Student: The target is a metallohydrolase from Pseudomonadota: MQQLFPDLWQTAAQYPFGPAVTTHAYLWLRADGNVLFYNTGLAAELDAIERLGGVAWQYLSHRDEVAPSLADIRRRFGARLCCHALEAPFAGRISPVDVAFDAAHTPLANLDVIPTPGHTPGSTCYRIRSAHGPTYLFTGDTLFPDGAGWGTYVAAAQRDTLRQSLALLRDPAPDVVLSSAARDPDGYRRLTGPDWQRVLDEAIDSLR

The starting binder is a nanobody, numbered sequentially along its chain: EVQLVESGGGLVQAGGSLRLSCVASGITDGFKLAAWYRQPPGNERDWVATILDDEIYYADSVKGRFTVSRDNAKNTLYLQMNSLEPEDTATYYCWDMIDIIWGQGTLVTVSS

Predicted complex (target, then binder):
Amino acid sequence: MQQLFPDLWQTAAQYPFGPAVTTHAYLWLRADGNVLFYNTGLAAELDAIERLGGVAWQYLSHRDEVAPSLADIRRRFGARLCCHALEAPFAGRISPVDVAFDAAHTPLANLDVIPTPGHTPGSTCYRIRSAHGPTYLFTGDTLFPDGAGWGTYVAAAQRDTLRQSLALLRDPAPDVVLSSAARDPDGYRRLTGPDWQRVLDEAIDSLR
Amino acid sequence: EVQLVESGGGLVQAGGSLRLSCVASGITDGFKLAAWYRQPPGNERDWVATILDDEIYYADSVKGRFTVSRDNAKNTLYLQMNSLEPEDTATYYCWDMIDIIWGQGTLVTVSS
């Protein structure tokens, strides 16, 4: 694991599609119990997570993050598995889903759940206002680093759905965007407010 | 509604060649991100190759022997397998990112 901020750690990369695409998970440290965003199958990363205080909640962004390690994380940490109701049947094949939500809400202090359908029907973003100052935006596969730029991946029939979802992310502007998959070794980007507005405008325009 | 159907598997002698096909039925975006995986008997599914836009990536074990291509007019993804070895024996699966779906698989058996 790598520490990105005082309260945010990144797992080592996995390469489920070969070297061009990385996947990462993120551990948000909290006094009342840590949150894991996305999933990791790496046993060494679960050992590191244990040393950082384990996992109270695991939030998936969508069904492509489902893997056998969901059961391992539940067994090892007692983590509650949370995802959108439309993704829950896929996760439920591997591990019980404790919370299947269907709307935007704030389940924990400073954590906003933002459904952003497009890539999958129940694709979801998560926004955190860190006590250390930064705003983190976990975009799953809704929007991701793609070389020097940004990418989306969505069926033609769902382009308008994704455009509407991206518009939900405009304000407040994040300081850091962290995707589940990326065409990038790091899997995240640090941004300024004006940069975010340009990133969203270009992504929305690319889906026309 | 989108389905993937693999074909072209069979029995082949070591050193031989096979061409696998993966045909998509229904509406698709032309295999913008798609992959081949294989599952050897009694083992886990392994990554073989990925096509991502115009870039193609191969596992080290198949580089130089396997070639991925696509024909978007036919909604078909191909895997050309040359210089086959007994270790290539597996059920081969195609996968497409657009609807996060798998095919049913096609068995390749390479005999010595």

How does it sit?

Tutor: Every structure and outcome here is a computed view of the interface, with no laboratory measurement behind it. The binder's Tyr37, Trp47, Thr50, Tyr57 and Trp95 meet the target loop from Pro16 to Ala20. Its Lys32, Leu33, Met97 and Ile98 surround target Tyr153. In CDR2, Leu52 and Asp53 engage target Arg183, while CDR3's Ile100 rests on target Arg63 and Asp64.

Student: How does mutating the binder's Thr50 to Leu affect recognition?

Tutor: Predicted recognition suffers. Thr50 hydrogen-bonds to the backbone of target Phe17, and with Leu no reliable pose emerges. Leucine is larger and has no hydroxyl, so either crowding or the lost bond could be responsible.

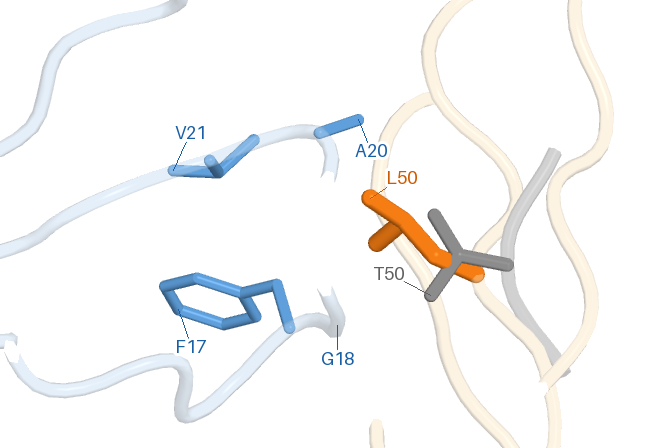
Thr50 to Leu near target Phe17 and Gly18, with the old side chain gray, the new one orange and target residues blue. The close-ups each come from a single predicted structure, whose polar contacts are dashed; the text goes by what most predictions agree on, which may be fewer bonds.

Student: Could Leu33 to Val with Asp53 to Gln boost affinity?

Tutor: No, predicted binding stays about level, so neither is kept. In CDR1, Val33 still touches target Tyr153 but loses the backbone hydrogen bond. Neutral Gln53 gives up the salt bridge to target Arg183 and only brushes Thr152 and Tyr153. The binder's Glu55 takes over that bridge, perhaps compensating.

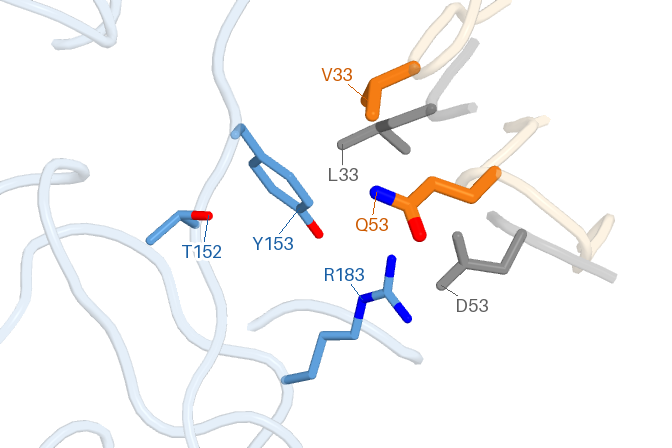
Leu33 to Val and Asp53 to Gln, with target Thr152, Tyr153 and Arg183.

Student: Give me a call on Tyr57 to Met: keep, cut or indifferent?

Tutor: Cut; modelled binding worsens. This CDR2 tyrosine lies against target Pro19 and Ala20, whereas Met yields no dependable pose. A flexible chain may be a poor substitute for a flat ring.

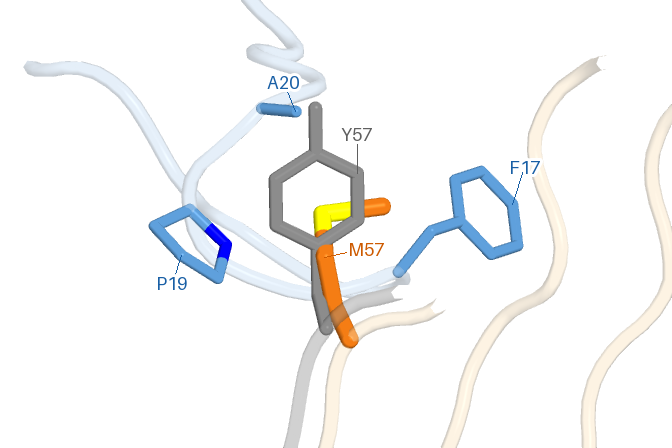
Tyr57 to Met beside target Phe17, Pro19 and Ala20.

Student: Will the target be bound less tightly after Tyr57 to Phe?

Tutor: No, about as tightly in the prediction. Phe retains target Ala20, though not Pro19, suggesting that the ring matters more than its hydroxyl. The running best keeps Tyr.

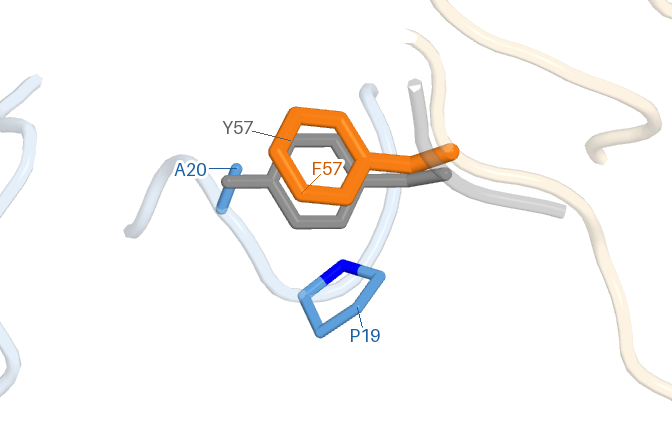
Tyr57 to Phe beside target Pro19 and Ala20.

Student: Can you help me understand the effect of Tyr57 to Leu?

Tutor: Recognition is predicted to suffer. The contacts with target Pro19 and Ala20 give way to an uncertain placement of the binder. Leucine is hydrophobic too, so that property alone seems insufficient.

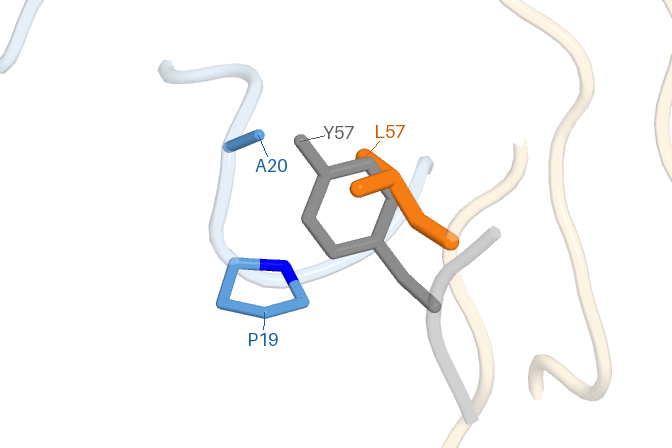
Tyr57 to Leu beside target Pro19 and Ala20.

Student: Could Ile100 to Val strengthen binding?

Tutor: Yes, predicted binding improves, making this variant the running best. Val is one carbon smaller and still packs against target Arg63 and Asp64, while binder Ile98 loses target Val154 and Ala155. These contacts don't explain the gain.

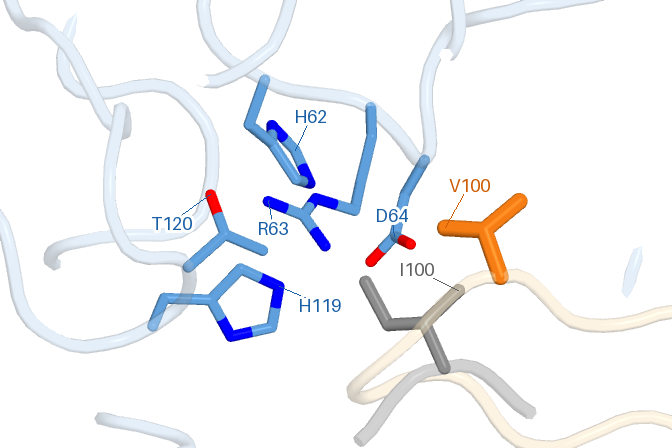
Ile100 to Val near target Arg63, Asp64 and His119.

Student: What is your call on Tyr57 to Asn?

Tutor: Cut; expected binding falls. In the running best, Tyr57 rests on target Ala20, and with Asn the pose becomes doubtful. A short polar amide probably cannot cover that nonpolar spot as a ring does.

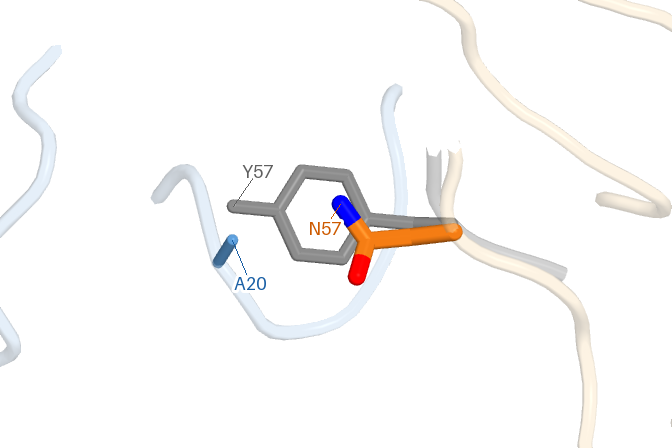
Tyr57 to Asn beside target Ala20.

Student: Does the grip loosen with Thr50 to Trp and Leu52 to Tyr together?

Tutor: Yes, it is predicted to be far looser. Thr50 was bonding to and packing against target Phe17, and Leu52 lay against Arg183; now there is no trustworthy pose. Two large rings may overcrowd the site, but I can't apportion the blame.

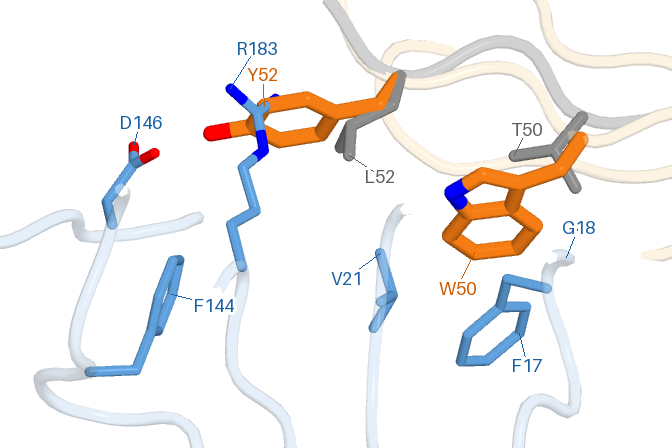
Thr50 to Trp and Leu52 to Tyr, overlaid on the earlier design's pose, near target Phe17 and Arg183.

Student: What does Leu52 to Gln do to recognition?

Tutor: It suffers badly in the prediction, with no settled pose. Leu52 packs against target Arg183, whose side chain has a nonpolar stem. Polar glutamine plausibly suits that surface less well.

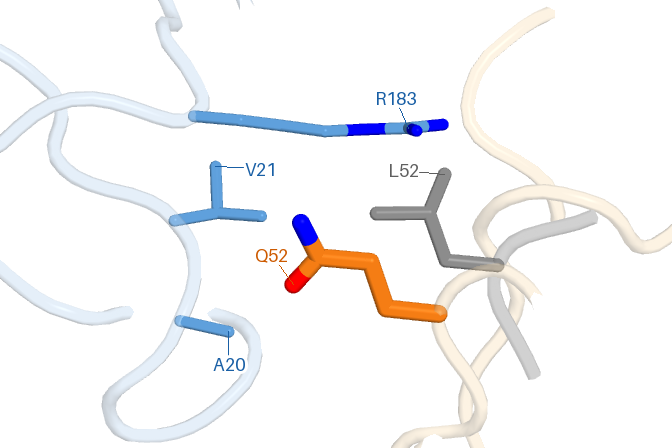
Leu52 to Gln near target Ala20, Val21 and Arg183.

Student: Could Leu33 to Phe raise affinity?

Tutor: Yes, modelled binding improves, and this becomes the running best. Phe33 preserves the packing and backbone hydrogen bond with target Tyr153 and also reaches Phe17, while binder Ile98 regains target Ala155. The larger ring appears to link aromatic residues on two target loops.

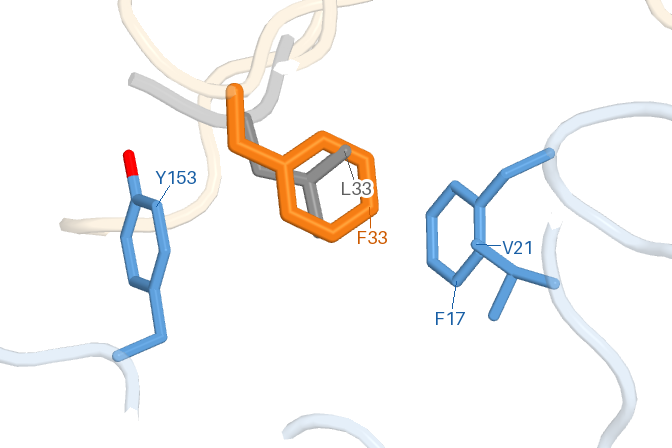
Leu33 to Phe among target Phe17, Val21 and Tyr153.

Student: Keep, cut or indifferent on Phe33 to Ile with Tyr57 to Asp?

Tutor: Cut; predicted binding is much worse, and the pose is unreliable. The variant removes one ring from target Phe17 and Tyr153 and swaps another, on Ala20, for a negative charge. Either mutation could hurt.

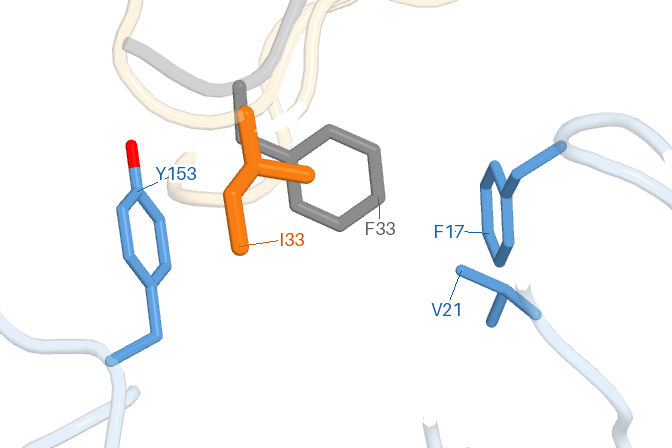
Phe33 to Ile among target Phe17, Val21 and Tyr153.

Student: Will binding be less tight after Met97 to Asn and Asp99 to Glu?

Tutor: No, it is predicted to be far tighter, and both join the running best. In CDR3, the shorter Asn97 keeps target Tyr153 but releases His119. Asp99 only grazed target Arg63; the longer Glu also skims His119, Thr120 and Gln158. Binder Phe33 gains target Val21, and Ile98 gains a contact with Tyr153. The loop may seat better, though neither mutation can be credited alone.

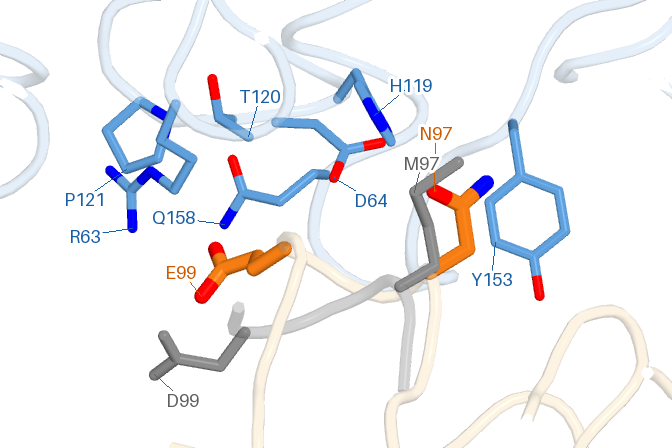
Met97 to Asn and Asp99 to Glu near target Arg63, His119, Thr120, Tyr153 and Gln158.

Student: I wonder how Ile98 to Leu affects recognition.

Tutor: Predicted recognition drops sharply. Ile98 touches target Tyr153 and Ala155, but Leu holds only Ala155. Binder Phe33 also loses target Val21, although Thr50 gains packing on Phe17. The two side chains are isomers, so isoleucine's branch near the backbone probably fits better.

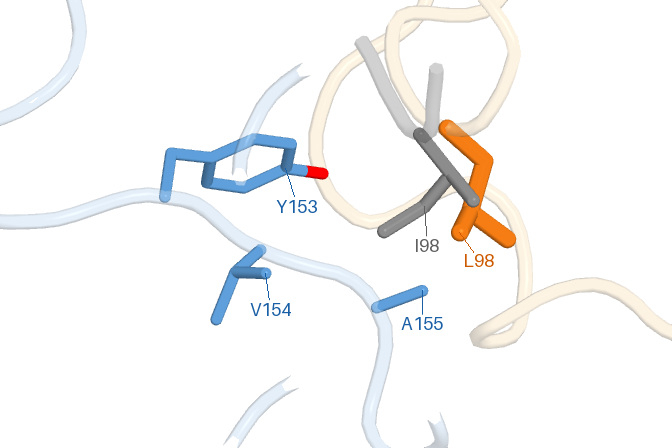
Ile98 to Leu beside target Tyr153, Val154 and Ala155.

Student: Could Asp53 to Phe boost binding?

Tutor: No, computed binding falls steeply. Phe53 trades the salt bridge with target Arg183 for packing on Tyr153. Binder Glu55 picks up the bridge, and Thr50 and Val100 gain target Phe17 and Phe90, respectively. However, Phe33 loses target Val21, Tyr57 loses Pro19 and Ile98 loses Tyr153. The earlier variant containing Gln53 lost the same bridge and stayed level, so the ring's disturbance of other contacts may matter more than charge.

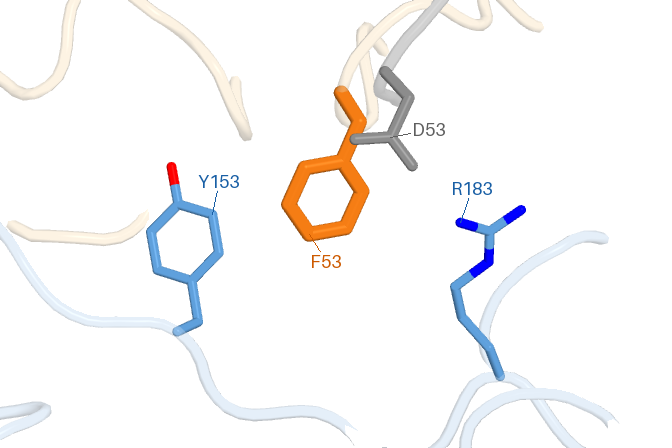
Asp53 to Phe near target Tyr153 and Arg183.

Student: And your call on Phe33 to Tyr?

Tutor: Cut; modelled binding is far worse, with no credible pose. Phe33 nestles among target Phe17, Val21 and Tyr153, where an added hydroxyl may lack room or a hydrogen-bonding partner.

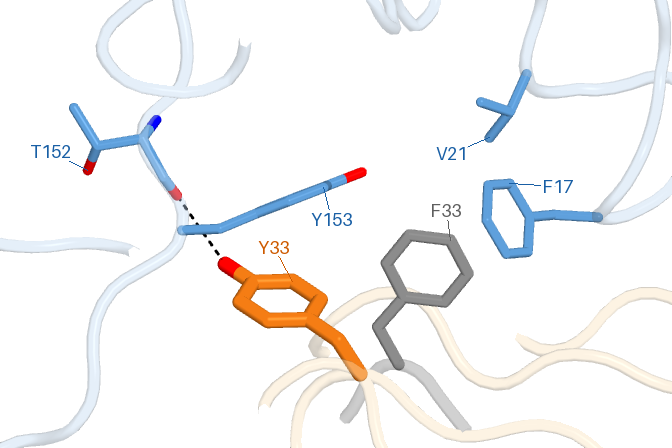
Phe33 to Tyr among target Phe17, Val21, Thr152 and Tyr153.

Student: Which design comes out best overall?

Tutor: The one carrying Leu33 to Phe, Met97 to Asn, Asp99 to Glu and Ile100 to Val. Its predicted binding is far better than the starting design's, and its interface is confidently modelled: EVQLVESGGGLVQAGGSLRLSCVASGITDGFKFAAWYRQPPGNERDWVATILDDEIYYADSVKGRFTVSRDNAKNTLYLQMNSLEPEDTATYYCWDNIEVIWGQGTLVTVSS

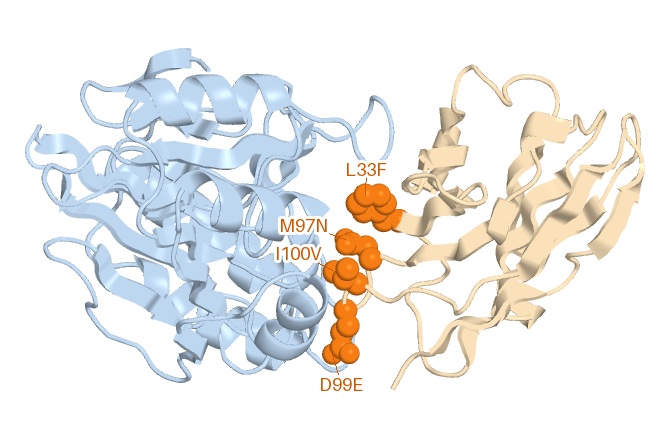
The final complex, with the target pale blue, the binder pale orange and side chains that differ from the start as orange spheres.

Student: So what does this target want from a binder?

Tutor: The predictions favor close packing around target Phe17 and Tyr153. On the binder, that means Phe33 spanning both, Ile98 against Tyr153 and Ala155, and small, polar Thr50 bonding to Phe17's backbone. Tyr37, Trp47 and Trp95 also hold the loop around Phe17, though they were never varied.

They also favor Tyr or Phe at 57 over target Ala20, and nonpolar Leu52 with acidic Asp53 at target Arg183. In CDR3, they prefer Asn97 and Glu99 as a pair, plus compact Val100 against target Arg63, Asp64, His119 and Thr120. They argue against extra bulk at 50, Gln at 52, Phe at 53, losing the ring at 57, and even such close substitutes as Tyr at 33 or Leu at 98.